# Substitutions in a minibinder against an AsnC/Lrp domain protein

Our target is the transcription regulator AsnC/Lrp ligand binding domain-containing protein.

Target sequence: MTLPKTPPDSRALKRKVSAQILQLPGVSGIGVPKGQLTVYLEADSDDIRNRVREVLKTVSPETDVVFLVTGKFAKQDPD

Starting minibinder sequence: SPPALVATVNGRRVRIEARRLKSGELLLRVFVDGRFVKRTRVRIDKNGNVYPPVELGLDLEVTLKIAAAKFSPEVLQ

Structure prediction before any mutation:
Amino acid sequence: MTLPKTPPDSRALKRKVSAQILQLPGVSGIGVPKGQLTVYLEADSDDIRNRVREVLKTVSPETDVVFLVTGKFAKQDPD
Amino acid sequence: SPPALVATVNGRRVRIEARRLKSGELLLRVFVDGRFVKRTRVRIDKNGNVYPPVELGLDLEVTLKIAAAKFSPEVLQ
């Protein structure tokens, strides 16, 4: 079995791992912008990055993941 | 204006409005950079998050986990 250097279908990988990754505290989202698996965090945290990498190691160990900080959703002030 | 949440995702301003339906579900309206993207019905799961998680659409292939408690209390009642 030959694994490509980039995932052959990043959308399929996202579907496989979304539930596990979204359940992690501090994770605010998951996506595949420009075909790159990306996990969104409320705040940057080495602990959460490592937990995400552990999930990915069990499913797709050769996949690179990008982390971006979205910040917390905040209530919008009224106009 | 309806209760709304805002955040920046991939440099894009995301705004999500919520309204409680008679069924107990929430009707969410999603805006990206001020542009309406989608309307979706969600429920509140056992962990207090909206379910299904919110898919943003357009060129954003991003799924968000949103705690329902972040909306106003009137939405949660």

All structures and binding effects here are computed, and would need experiments to confirm them.

1. We begin by changing binder leucine 5 to lysine, on the first strand, where the leucine rests against the target's Phe73 and Lys75. Predicted affinity is lower. The lysine keeps both neighbours, but probably suits an aromatic ring and another positive charge less well. The starting design remains our reference, the best so far.

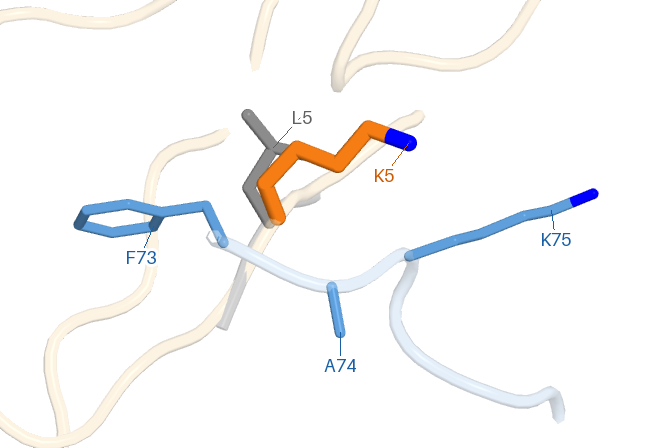
Leucine 5 to lysine near target Phe73, Ala74 and Lys75, with the old side chain gray, the new one orange and target residues blue. Throughout, dashed lines are the polar contacts of just the one model drawn; some don't hold up in repeat predictions, and the text doesn't count them.

2. Next come leucine 5 to tyrosine and asparagine 10 to tyrosine. The leucine touches target Phe73 and Lys75, while the loop asparagine hydrogen-bonds to target Tyr40. This variant ranks far worse. Binder Tyr10 meets target Pro33 and Leu68 instead, Tyr5 has no stable partner, and the first strand loses its backbone bonds to target Ala74 and Gln76. Either substitution could be responsible.

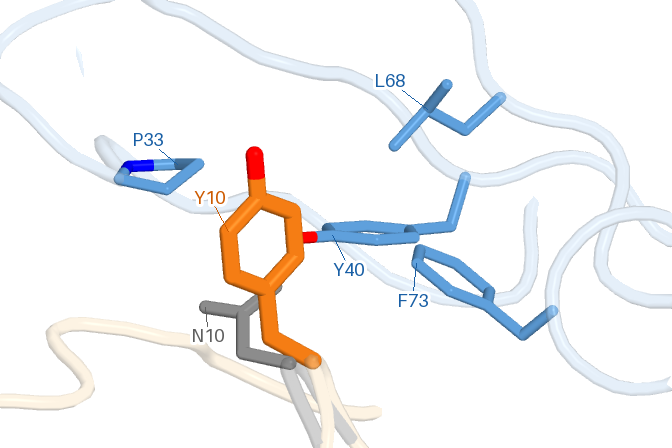
Asparagine 10 to tyrosine, with the old binder overlaid on the new pose, near target Pro33, Tyr40, Leu68 and Phe73.

3. Glutamate 61 to asparagine alters a loop residue that forms a salt bridge with target Arg11 and touches target Val32. Predicted affinity is essentially unchanged, and we keep the reference. The bridge goes, but the packing and backbone bond with Val32 survive, suggesting that this charge pair is dispensable.

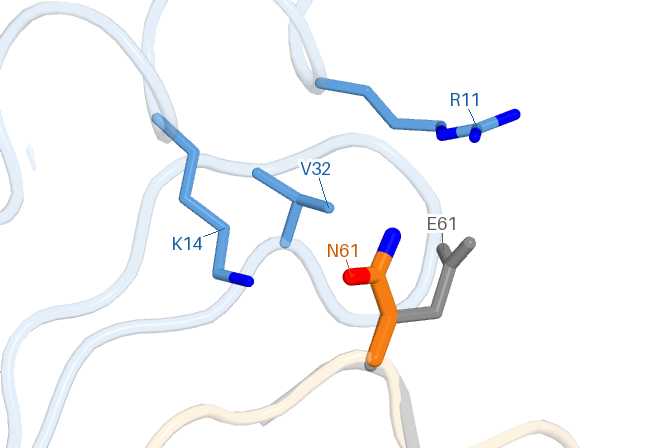
Glutamate 61 to asparagine, beside target Arg11, Lys14 and Val32.

4. Now take valine 62 to lysine with leucine 64 to threonine. The original side chains lie against target Tyr40 and Phe73, respectively. The predicted effect is strongly negative. No reliable bound arrangement emerges, so lost hydrophobic cover for those rings is only a possible explanation.

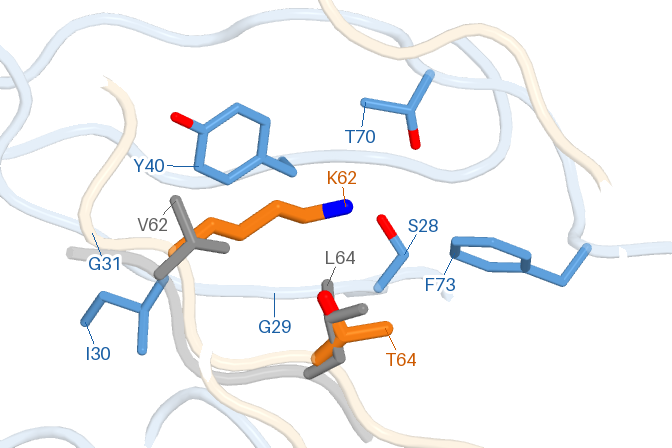
Valine 62 to lysine and leucine 64 to threonine, with target Ser28 through Gly31, Tyr40, Thr70 and Phe73.

5. We pair proline 3 to glutamate with lysine 70 to aspartate, both in loops. The proline has no lasting target contact, and the lysine only grazes target Lys72 and Phe73. This pair is predicted to boost binding. Binder Glu3 finds no steady partner, but Asp70 forms a salt bridge with target Lys72, and another appears between binder Glu55 and target Lys14. Relief of charge repulsion at position 70 is plausible, although neither substitution is tested alone. Both enter the reference.

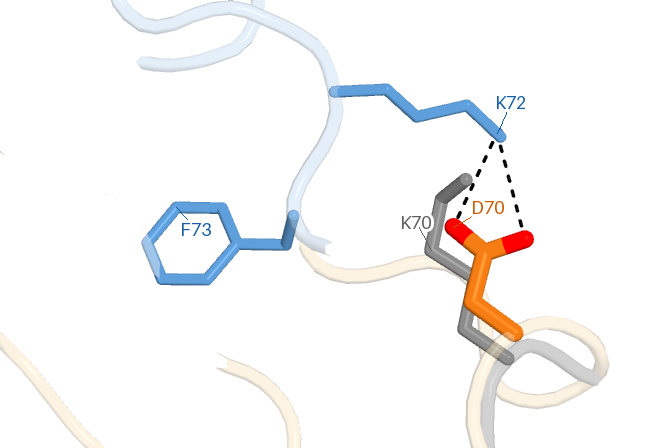
Lysine 70 to aspartate, beside target Lys72 and Phe73.

6. On the sixth strand, we change threonine 63 to glutamate and lysine 65 to phenylalanine. The threonine hydrogen-bonds to target Lys14, and the lysine to the backbone of target Leu22, Leu24 and Val27. The variant is predicted to bind far worse. Strand pairing persists, but all those side-chain bonds vanish, which probably explains the drop.

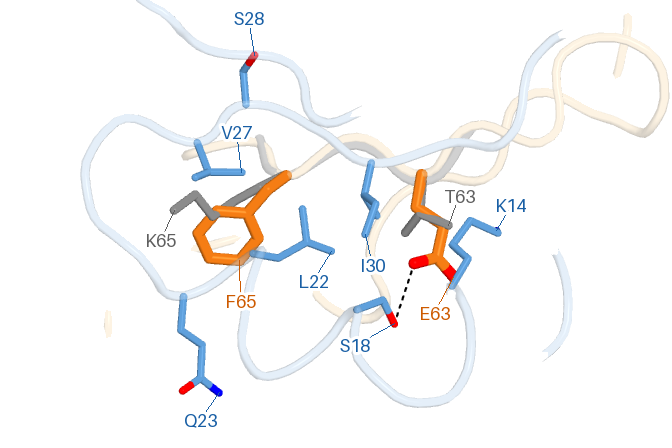
Threonine 63 to glutamate and lysine 65 to phenylalanine, with target residues including Lys14, Leu22, Val27 and Ile30.

7. Serine 72 to glutamine lengthens a loop residue that just brushes target Lys75. It ranks worse. The glutamine makes no consistent contact, and several interactions elsewhere fade, including binder Val14 against target Phe73. The local contacts offer no clear cause.

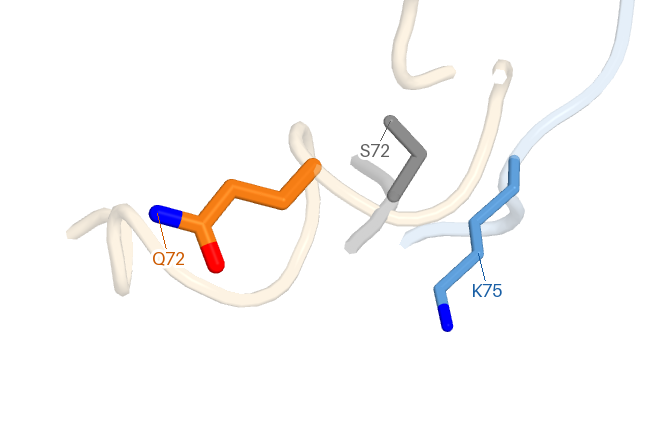
Serine 72 to glutamine, near target Lys75.

8. Back on the first strand, consider alanine 4 to methionine with threonine 8 to asparagine. The alanine shares a backbone hydrogen bond with target Gln76, and the threonine skims target Thr70. Together they are predicted to diminish binding. Both contacts remain, but binder Arg15 loses its hydrogen bond to Gln76, which may contribute.

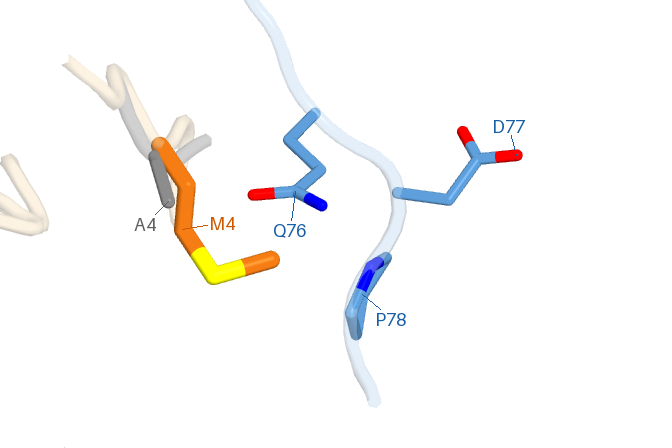
Alanine 4 to methionine, alongside target Gln76, Asp77 and Pro78.

9. Here we combine alanine 4 to lysine with valine 14 to isoleucine. The alanine pairs with target Gln76, and the valine, on the second strand, touches target Phe73. Predicted affinity is lower, even though Lys4 gains a salt bridge to target Asp79. Hydrogen bonds from binder Arg15 and Phe71 to target Gln76 and Lys75 disappear, perhaps outweighing that gain.

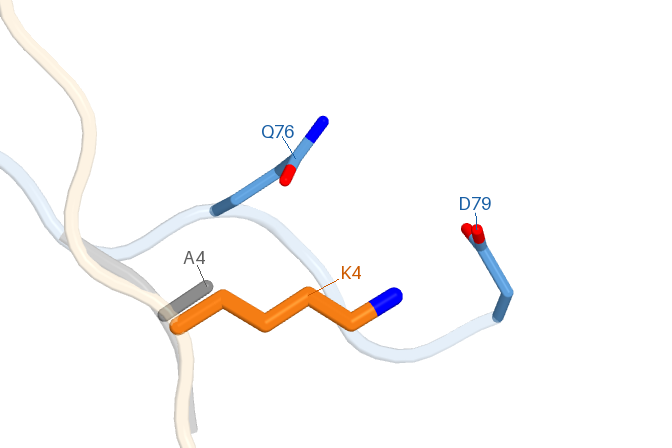
Alanine 4 to lysine, with target Gln76 and Asp79.

10. What about valine 14 to phenylalanine, at that same contact with target Phe73? The predicted effect is negative. The rings touch, but binder Asn10 loses its hydrogen bond to target Tyr40, and backbone pairing with target Val32 shifts by a residue. The extra bulk may displace other parts of the interface.

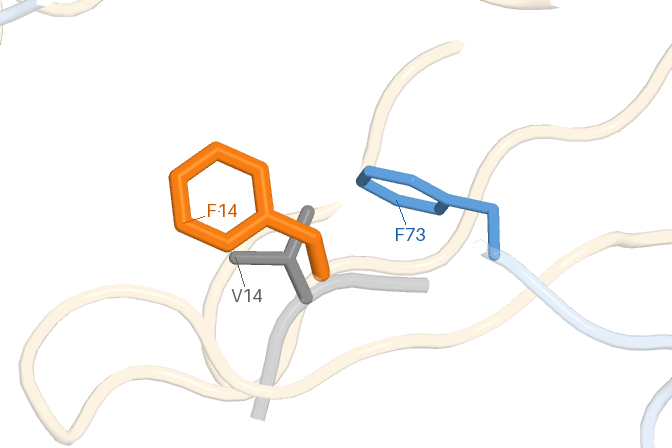
Valine 14 to phenylalanine, beside target Phe73.

11. Lysine 65 to glutamate reverses the charge that meets the backbone of target Leu22, Leu24 and Val27. It ranks far worse. The glutamate keeps its main-chain bond to target Ser28 and still touches Leu22, but the side-chain hydrogen bonds are gone. The target's carbonyl oxygens probably need a donor here, which neither glutamate nor phenylalanine supplies.

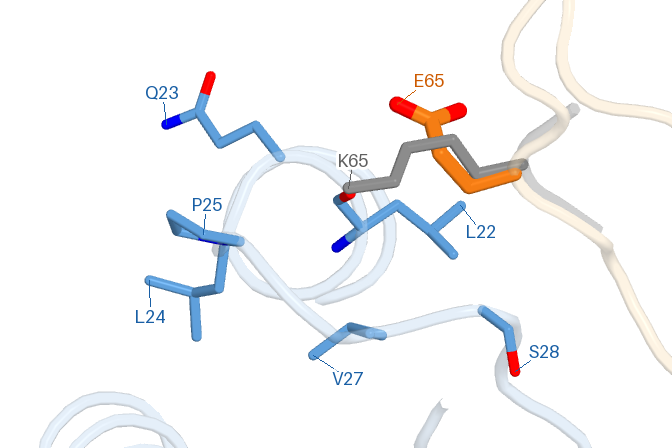
Lysine 65 to glutamate, with target Leu22 through Pro25, Val27 and Ser28.

12. Alanine 7 to isoleucine enlarges a first-strand residue facing target Phe73. Predicted affinity is higher. The isoleucine reaches target Thr70 as well, and binder Ile16 replaces Val14 against Phe73. A branched hydrophobic side chain suits a strand and likely fills spare room here. This becomes the reference.

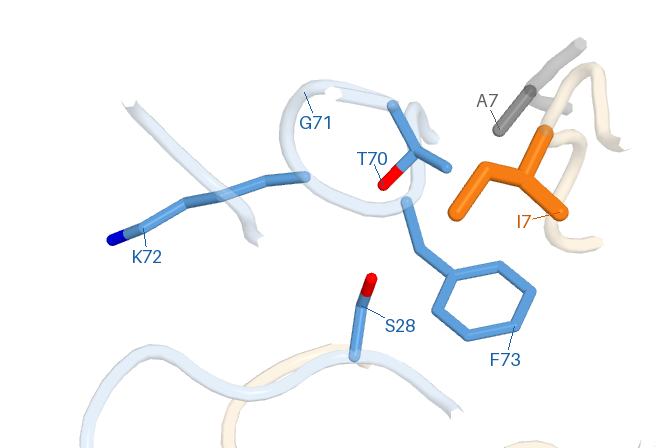
Alanine 7 to isoleucine, near target Ser28 and Thr70 through Phe73.

13. Leucine 64 to phenylalanine enlarges another neighbour of target Phe73, this time on the sixth strand. The variant is predicted to bind worse. The new ring retains that partner, so the contacts leave the result unexplained.

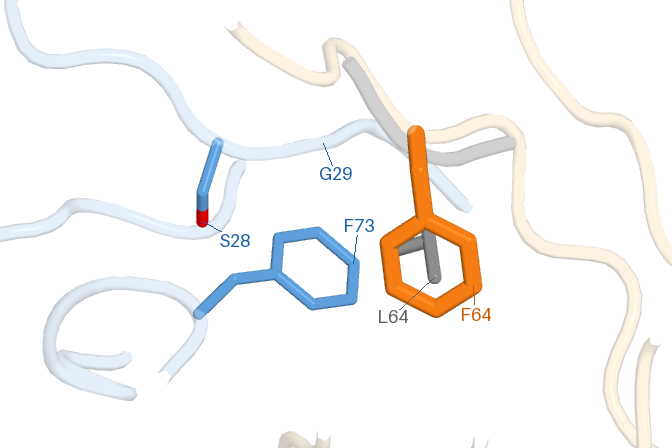
Leucine 64 to phenylalanine, with target Ser28, Gly29 and Phe73.

14. With alanine 4 to leucine, we revisit the backbone partner of target Gln76. This is predicted to diminish binding. The leucine adds side-chain contact with Gln76, but binder Leu64 loses touch with target Phe73. Methionine and lysine here also appear in poorer variants, so a small residue may fit best.

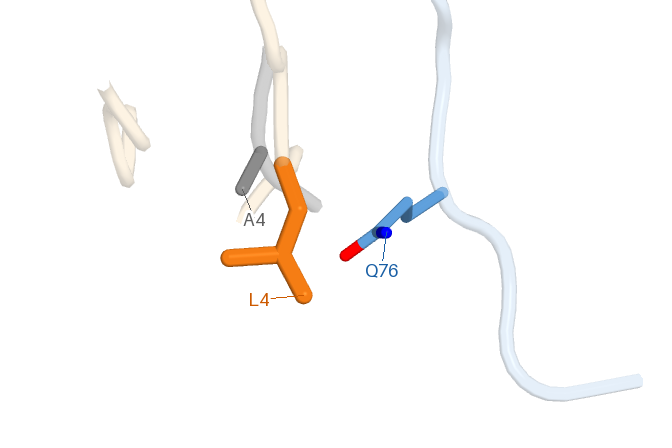
Alanine 4 to leucine, beside target Gln76.

15. Leucine 60 to glutamate changes a loop residue with no regular partner on the target. The predicted effect is positive. Binder Glu60 lies against target Pro33 and takes over the backbone bond to target Val32 from binder Glu61, whose backbone now bonds to target Lys14. The benefit seems to come from a repositioned loop, since no new salt bridge appears. We carry this forward as the reference.

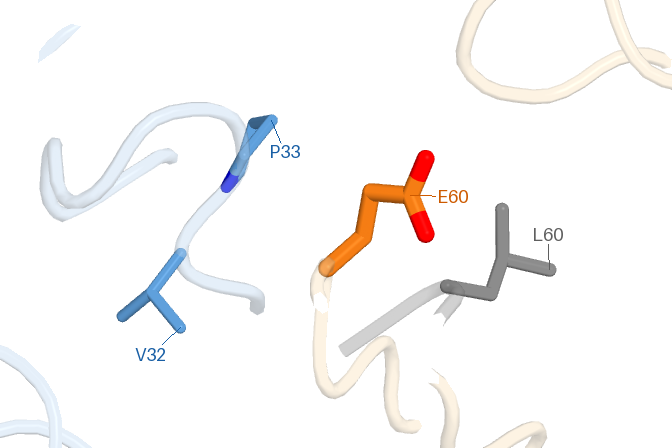
Leucine 60 to glutamate, near target Val32 and Pro33.

16. Aspartate 70 to asparagine neutralizes a residue that, in the current reference, leans on target Phe73. It ranks about the same, so the aspartate stays. Asparagine preserves that contact, suggesting that a negative charge is not essential here.

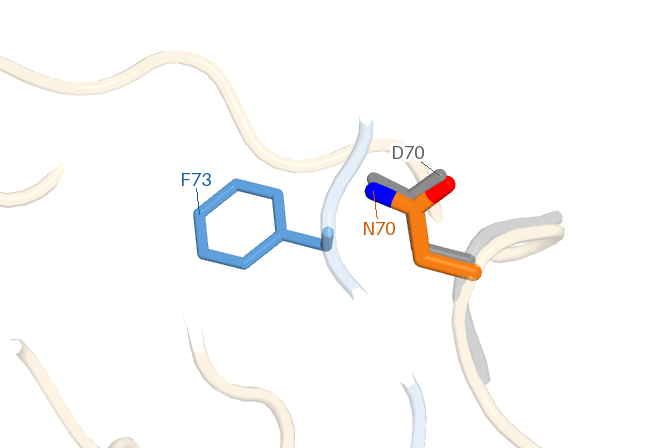
Aspartate 70 to asparagine, beside target Phe73.

17. Now we join valine 9 to asparagine with threonine 63 to alanine. The valine touches target Tyr40, while the threonine bonds to target Lys14 and pairs with target Ile30. Predicted affinity is far lower, and the binder cannot be placed with confidence. Lost hydrophobic packing, a lost hydroxyl, or both could be the cause.

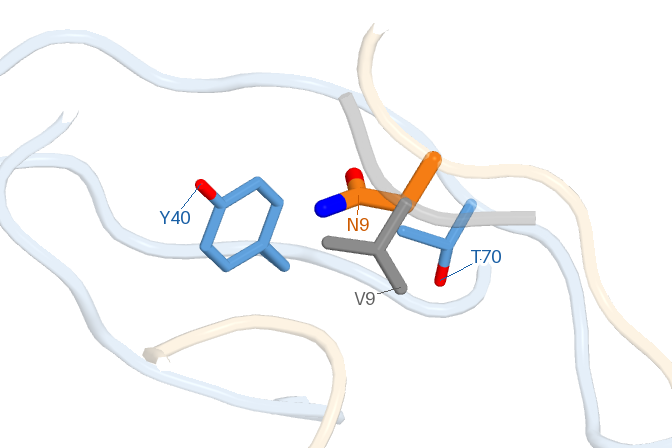
Valine 9 to asparagine, with the variant overlaid on the earlier pose, near target Tyr40 and Thr70.

18. Serine 1 to valine alters the binder's amino terminus, where the serine hydrogen-bonds to the backbone of target Asp79. This variant ranks worse. The valine rests against target Pro78 instead, apparently a poor trade for the polar contact.

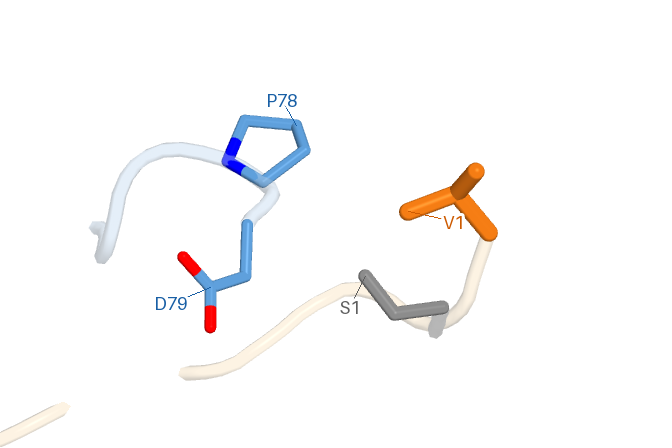
Serine 1 to valine, with target Pro78 and Asp79.

The best design overall is variant 15, which is predicted to bind far better than the start and has a confidently modelled interface. It carries proline 3 to glutamate, alanine 7 to isoleucine, leucine 60 to glutamate and lysine 70 to aspartate.

Final sequence: SPEALVITVNGRRVRIEARRLKSGELLLRVFVDGRFVKRTRVRIDKNGNVYPPVELGLDEEVTLKIAAADFSPEVLQ

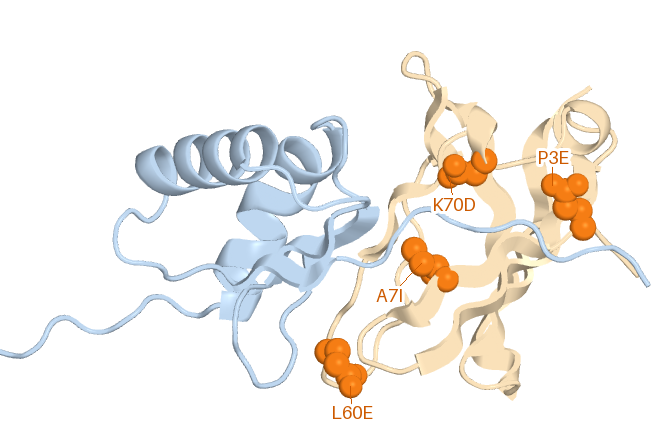
The final complex, with the target pale blue, the binder pale orange and side chains that differ from the start as orange spheres.

So what does this target want? The predictions favor two binder strands paired with its backbone, the first at target Ala74 and Gln76, the sixth at target Ser28 and Ile30. They also favor aliphatic side chains around its aromatic rings: binder Leu5, Ile7, Ile16 and Leu64 around target Phe73, and binder Val9 and Val62 against target Tyr40. Extra bulk is welcome at position 7, whereas phenylalanine at 14 or 64 is disfavored, and position 4 does best as alanine.

Among the binder's polar residues, the clearest predicted preference is for Lys65, donating hydrogen bonds to the target backbone. Ser1 is also worth keeping, as are Asn10 and Thr63, though evidence for those two comes from paired substitutions. The predictions favor glutamate at 60 and accept aspartate or asparagine at 70. They argue against lysine at 5, against polar replacements in the hydrophobic patches, and against assuming that an added salt bridge will make up for hydrogen bonds lost elsewhere.